# Tuning a minibinder against a Kriegella receiver domain protein

The target is a response regulator receiver domain-containing protein from Kriegella.

Target sequence: MKSVVYIIDDNMVSEFATKMVLQQSSIACDIFSFDNAEIGLENFVDSIKKGKNIPDVILLDLNMPGMDGWDFLAQLKTIAYPKNKIAIYVLSTFTSAKTREKARSHELVAGLFERPLSKINAESILSEKTD

Starting binder sequence: GIDDIIDIDIKIKIMDLGEYLFIQISIEVELKDGEIEASLDALIDKDNNLLEVPFFPKNVEKLLEILKGDKDKPYESLKEQAEKLLEIVKENL

Here is the predicted structure of the unmutated complex.
């Protein structure tokens, strides 16, 4: 019954802040953190194959070294999974008009938030998954 | 191109997490064909101890490469300014 949340963020301080905000939510969730996109993707694919700990929400930092958030999404397009059951939110320190438009037009992206996740957005995301 | 800088934006974000204060100093460089973002993220506890500060951990090398082409705005100046802002915020908590 608890939502499973992935945090994919290579910044330990930002990841910690997002985790604290989620843990302070009135709605309980299980949090899995990955400090790079490749490892996050590997765990996602494994979760689908094994039918265990499949994320309900993915919080995806856009700006990561190596495979960035947009690269992660491009790889995700090639994977079969229940797209309507997994909400992906991209996180960025800056939410410019260009970034907002790119996120809005991306078929896999449910929303764009500032990094780290705010308390209001955490409540909103988790509330939608319990309904 | 190296001269592709359209805009540079610097932001400071402060979040109250209860037992910690989260502080982010960030730089976004808008280019003709993309964006580069770097941030300095810090946690400060109730006793003003600074906990874990990733020193410009993302895209600093790319930012350095771009700024080396701008002789009026060297990397050391941007790094120094970010460190000073964090120090000032810490001292005023």

All structures and binding outcomes here are computed predictions, with no experiments behind them.

## D41->N/N59->V

The starting binder is our first reference. Its D41 hydrogen-bonds to target N11, touches V13 and forms a salt bridge with R115, while its N59 has no steady contact. True or false: D41->N/N59->V weakens predicted binding?

Result: True, it weakens.

The model cannot place this mutant with confidence. Asparagine keeps roughly aspartate's shape but lacks the charge that pairs with R115, a likely cost, though V59 may contribute.

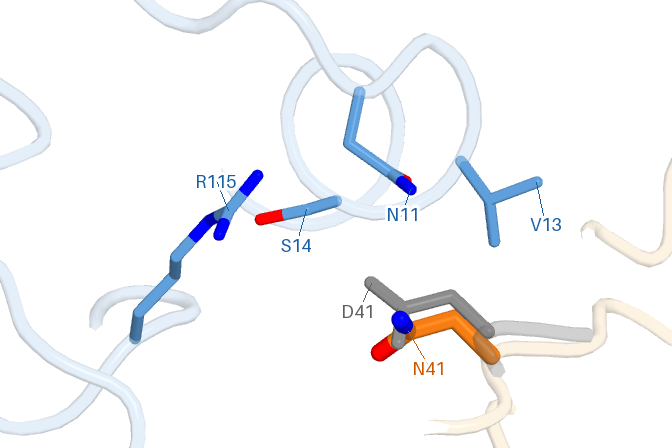
D41->N near target N11, V13 and R115, with the old side chain gray, the new one orange and target residues blue. Only one of the repeated predictions is pictured each time, with dashes for its possible hydrogen bonds; a bond that most other predictions lack is treated as absent in the text.

## D9->G/S26->H

Binder D9 and S26, on the first and second strands, both rest against target F94. Is D9->G/S26->H predicted to gain or lose affinity?

Result: It loses affinity in the prediction.

No reliable pose emerges. Glycine may loosen the strand, or histidine may crowd F94.

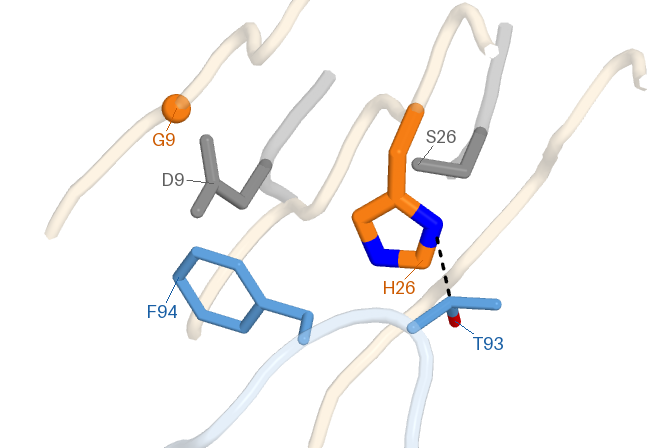
S26->H and D9->G near target T93 and F94.

## K13->D/E28->W

Binder K13 forms a salt bridge with target E114 and hydrogen-bonds to the backbone of R115. Binder E28 lies against target F94. Could K13->D/E28->W cost the binder some grip?

Result: Yes, the predicted grip loosens.

The binding mode becomes uncertain. Aspartate would repel E114 where lysine attracts it, though the bulky tryptophan could also be responsible.

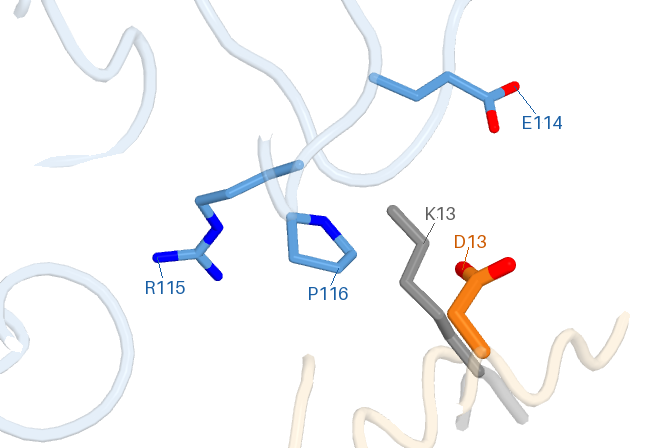
K13->D near target E114, R115 and P116.

## A38->G/D41->A

Both positions sit on the binder's third strand, where A38 makes no steady contact and D41 links target N11 and R115. Is A38->G/D41->A a stronger or weaker binder than the reference?

Result: Weaker, as modelled.

Again there is no dependable pose. Both replacements of D41 remove its charge, which suggests the salt bridge matters, although each comes with a second change.

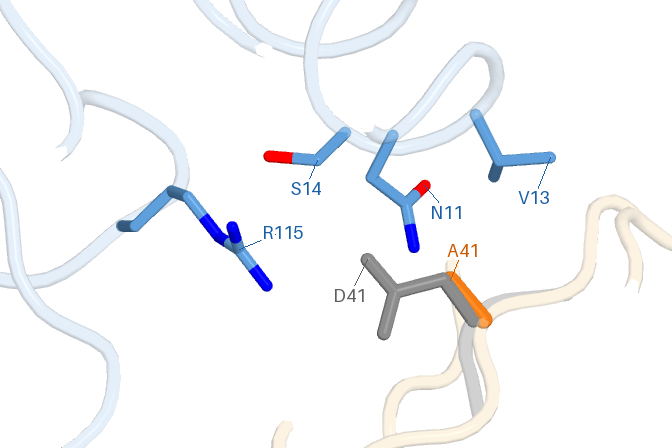
D41->A near target N11, V13 and R115.

## P54->F

P54, on the binder's fourth strand, has no lasting contact with the target. Would swapping the reference for P54->F improve our hit?

Result: Yes, a large predicted improvement, and this mutant becomes the reference.

F54 settles against target D10, N11 and V13. Nearby, binder E52 now reaches target M12, and binder F56 reaches N63 and F94. Binder K11 and S26 slip off target F94, and binder S39 loses its hydrogen bond to R115. The broad aromatic ring probably covers surface that proline leaves open, and removing proline may also regularize the strand.

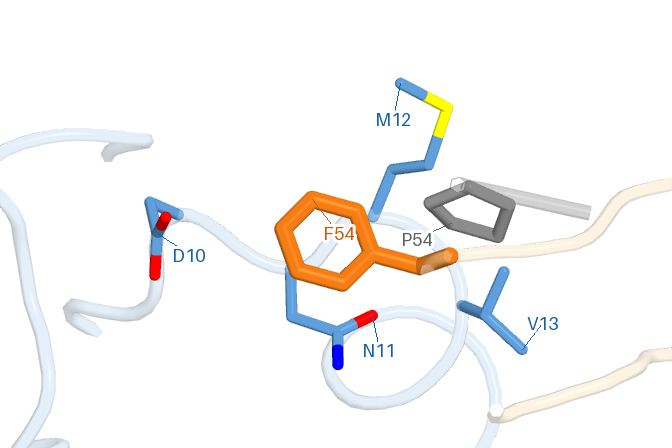
P54->F near target D10, N11, M12 and V13.

## L17->T/F54->Q

L17, in a binder loop, nestles against target A17 and M20, and its backbone hydrogen-bonds to target Q24. Binder F54 covers target D10, N11 and V13. How does L17->T/F54->Q fare against the reference?

Result: It is predicted to fare far worse.

T17 only grazes target M20 and Q24, while Q54 lies along N11, M12 and V13. Both changes trade a hydrophobic side chain for a polar one, so less nonpolar surface is probably buried at both sites.

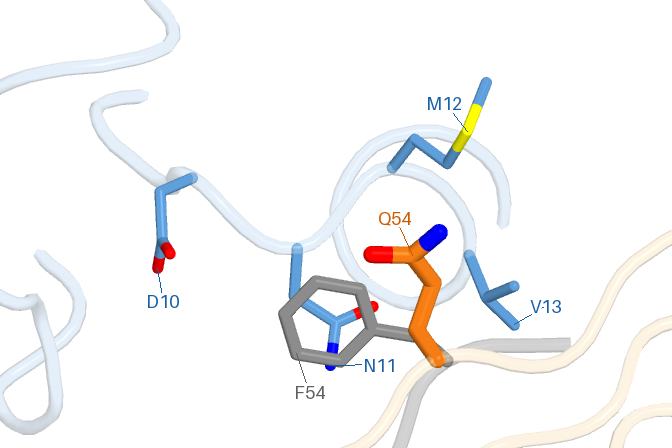
F54->Q near target D10, N11, M12 and V13.

## S26->W/E52->D

Binder S26 now just brushes target T93 and F94, and binder E52 leans on target M12 and V13. True or false: S26->W/E52->D weakens predicted binding?

Result: True, it is computed to be weaker.

W26 reaches target F94, but binder E28 loses its hold there, perhaps displaced by the large ring. The shorter D52 keeps only target V13.

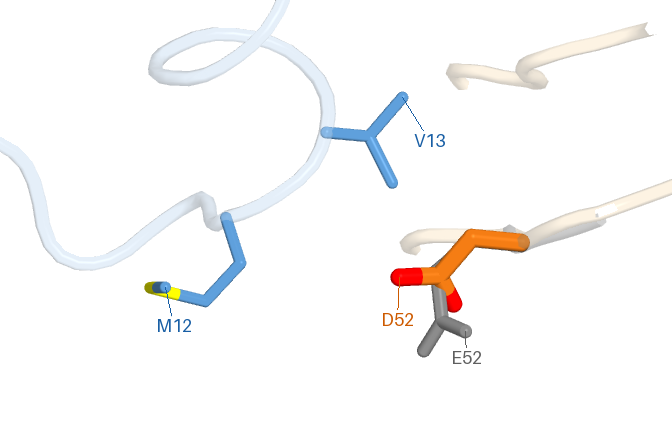
E52->D near target M12 and V13.

## K13->E/E52->Y

Binder K13 pairs with target E114 and the R115 backbone, while binder E52 touches target M12 and V13. Does K13->E/E52->Y gain or lose affinity?

Result: It loses a great deal of predicted affinity.

E13 puts a negative charge close to target E114, and Y52 touches only M12. Repulsion is the likeliest explanation and fits the earlier K13->D mutant, though neither tests position 13 alone.

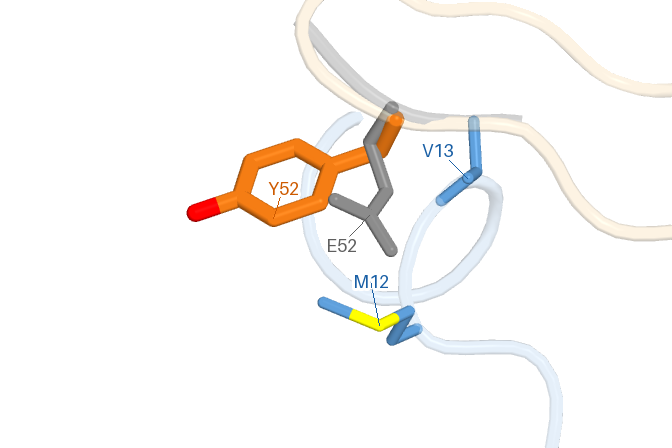
E52->Y near target M12 and V13.

## E28->M/E52->D

Binder E28 sits against target F94, and binder E52 against M12 and V13. Could E28->M/E52->D loosen the binder's hold?

Result: No, the predicted hold stays about the same, and the reference stands.

M28 keeps the F94 contact, suggesting that a flexible chain serves here with or without charge. D52 again gives up target M12. Its apparent tolerance hints that tryptophan causes the loss in S26->W/E52->D, unless methionine is compensating here.

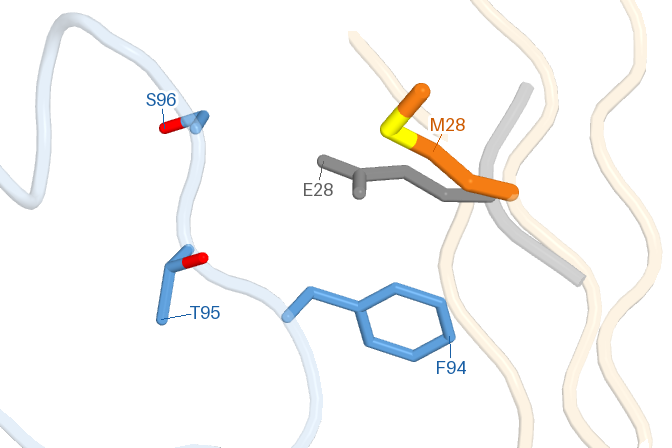
E28->M near target F94, T95 and S96.

## S26->A/F54->P

Binder S26 skims target T93 and F94, and binder F54 lies across D10, N11 and V13. Is S26->A/F54->P a stronger or weaker binder than the reference?

Result: Weaker, by prediction.

A26 meets target F94, as do binder D9 and K11. But P54 touches only target V13, binder E52 leaves M12, and binder F56 leaves N63 and F94. This undoes the contacts gained with P54->F, making proline the probable cause.

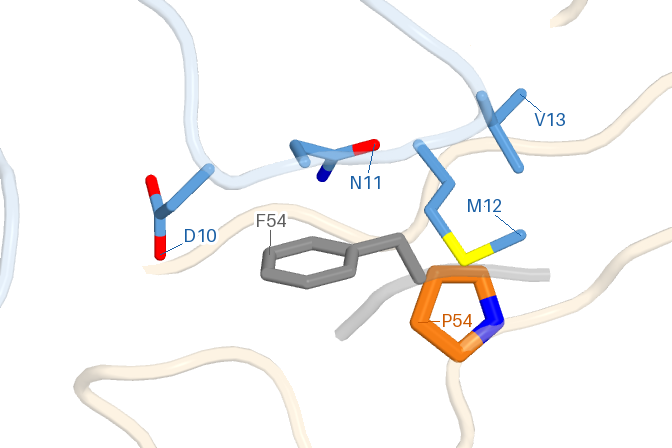
F54->P near target D10, N11, M12 and V13.

## D16->Q

D16, at the end of the binder's first strand, has no steady target contact in the reference. Would adopting D16->Q improve our hit?

Result: No, it is a predicted setback.

Q16 makes no steady contact either, but neighboring L17 loses its backbone hydrogen bond to target Q24. Aspartate often stabilizes turns, so it may help hold this loop in position.

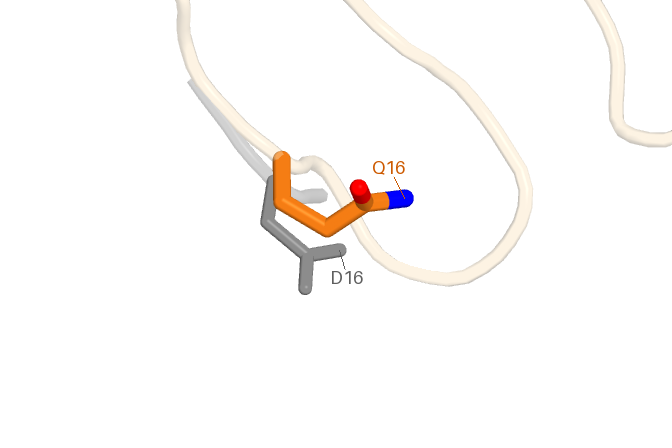
D16->Q, with no target residue close enough to be drawn.

## L17->D/S39->G

Binder L17 contacts target A17, M20 and Q24, while S39, on the binder's third strand, scarcely reaches target T93 and F94. How does L17->D/S39->G compare with the reference?

Result: It fares far worse in the prediction.

The model finds no convincing placement. A charge is a poor match for the greasy A17 and M20 patch, consistent with the earlier loss involving threonine. Glycine may also destabilize the strand.

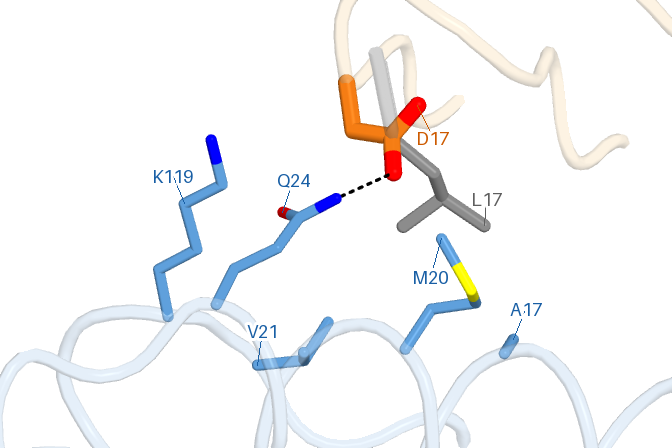
L17->D near target A17, M20, V21 and Q24.

## G18->Y/F54->L

G18 sits in a binder loop without steady target contact, and binder F54 covers target D10, N11 and V13. True or false: G18->Y/F54->L weakens predicted binding?

Result: True, and by a wide predicted margin.

With the pose uncertain, contacts cannot explain the loss. The loop may need a backbone shape that favors glycine, or leucine may be a poor substitute for a flat ring.

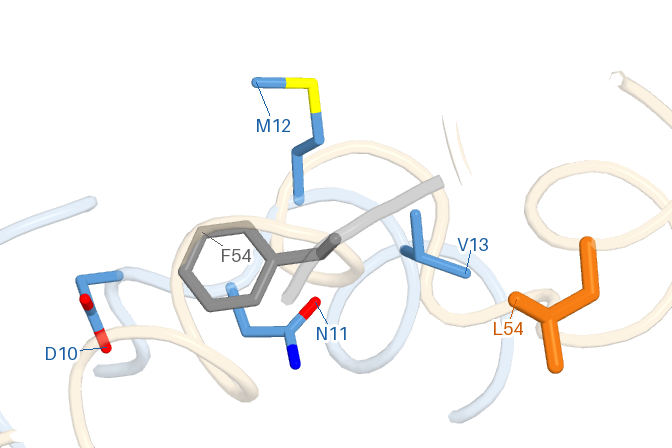
F54->L near target D10, N11, M12 and V13, with the mutant laid onto the earlier design's pose.

## E52->Q/K68->G

Binder E52 rests on target M12 and V13, while K68, in a binder loop, has no lasting contact. Does E52->Q/K68->G gain or lose affinity?

Result: It gains predicted affinity and becomes the reference.

Q52 keeps both contacts, and G68 makes none. Target F94 picks up binder S26 and loses binder F56. A neutral side chain of the same length may sit more comfortably on the hydrophobic M12 and V13, but the glycine could also help.

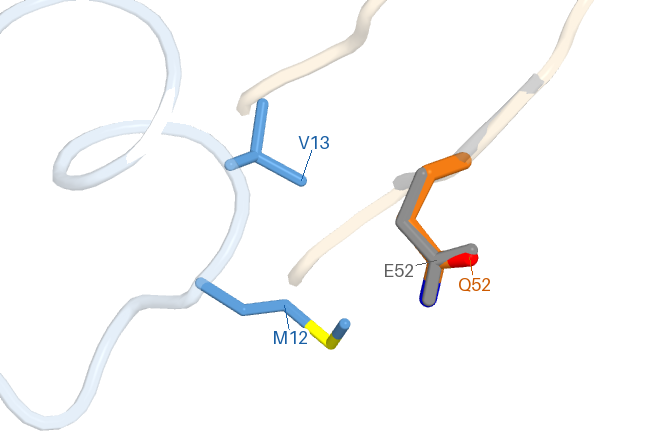
E52->Q near target M12 and V13.

## S26->A/V29->I

On the binder's second strand, S26 now touches target F94, and V29 has no steady contact. Could S26->A/V29->I cost the binder some grip?

Result: No, the predicted grip tightens, and this mutant becomes the reference.

A26 stays on target F94. Binder D9 gains F94 and binder K11 gains T93, while binder E37 leaves F94. A methyl group plausibly suits the ring better than a hydroxyl, and I29, still away from the target, may firm up the fold. Neither change can take sole credit.

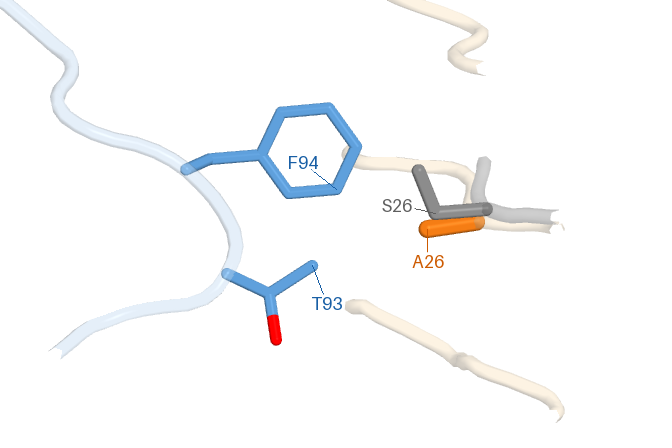
S26->A near target T93 and F94.

## S39->N

Binder S39 makes only glancing contact with target T93 and R115. Is S39->N a stronger or weaker binder than the reference?

Result: Neither, it is predicted to be about on par, so we keep serine.

N39 brushes the same residues plus target N11. Neither polar side chain engages firmly, which may be why little changes.

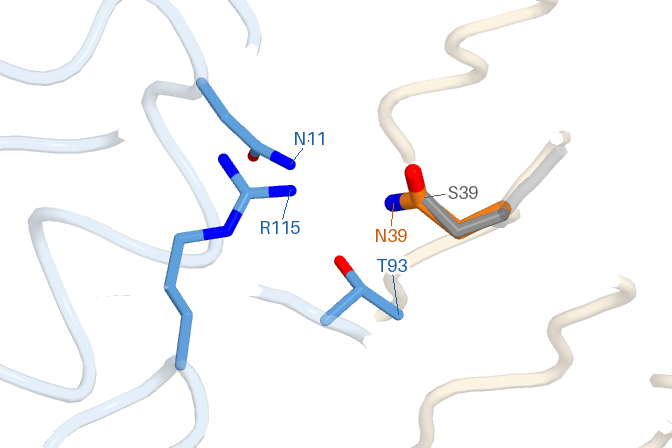
S39->N near target N11, T93 and R115.

## F22->L

F22, on the binder's second strand, fits against target V13, A17 and P116. Would swapping the reference for F22->L improve our hit?

Result: No, the prediction is a setback.

L22 keeps target V13 and P116 but misses A17, and binder K11 stops packing against target T93. Leucine seems too small to span this hydrophobic patch.

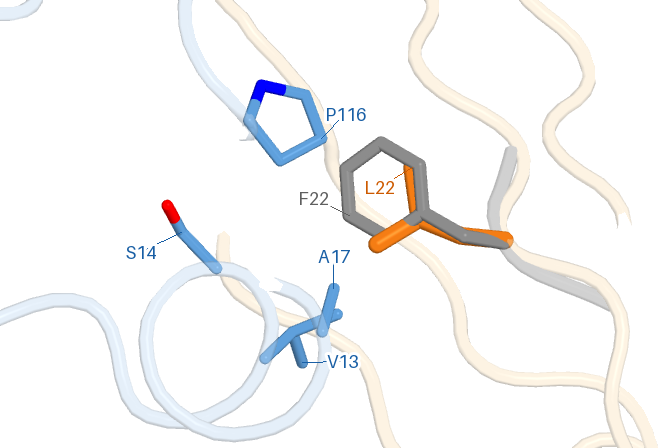
F22->L near target V13, S14, A17 and P116.

## What this target wants

The best design carries S26->A/V29->I/E52->Q/P54->F/K68->G. It has a confidently modelled interface and is predicted to bind far better than the start.

Final binder sequence: GIDDIIDIDIKIKIMDLGEYLFIQIAIEIELKDGEIEASLDALIDKDNNLLQVFFFPKNVEKLLEILGGDKDKPYESLKEQAEKLLEIVKENL

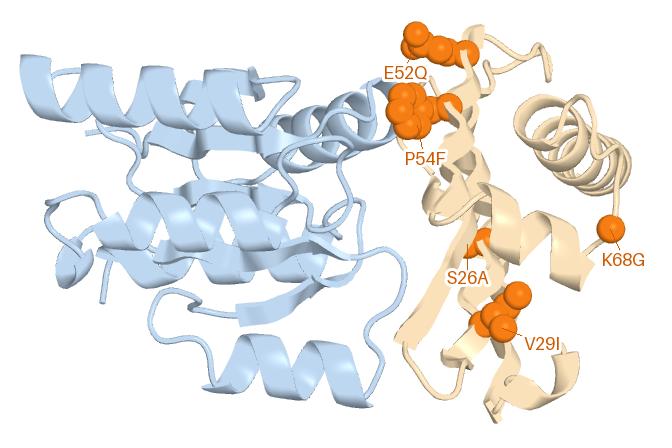
The final complex, with the target pale blue, the binder pale orange and side chains that differ from the start as orange spheres.

The predictions favor hydrophobic cover along the target helix that runs through V13, F16, A17 and M20. Binder L17, Y20, F22 and L43 supply it, and F54 extends it over target D10 and N11. Phenylalanine at binder positions 22 and 54 has the clearest support, since each is tested by a single change.

They also favor matched charges, with binder K11 and K13 facing target E114, and binder D41 facing R115. Beside target F94, a small residue appears to suit binder position 26, with a flexible chain at 28. Neutral glutamine fits position 52, next to target V13.

The models argue for keeping binder D16 and for avoiding proline at 54 or leucine at 22. More tentatively, because the evidence comes from paired changes, they disfavor acids at 13, loss of the acid at 41, polar residues at 17 or 54, and bulky rings at 26.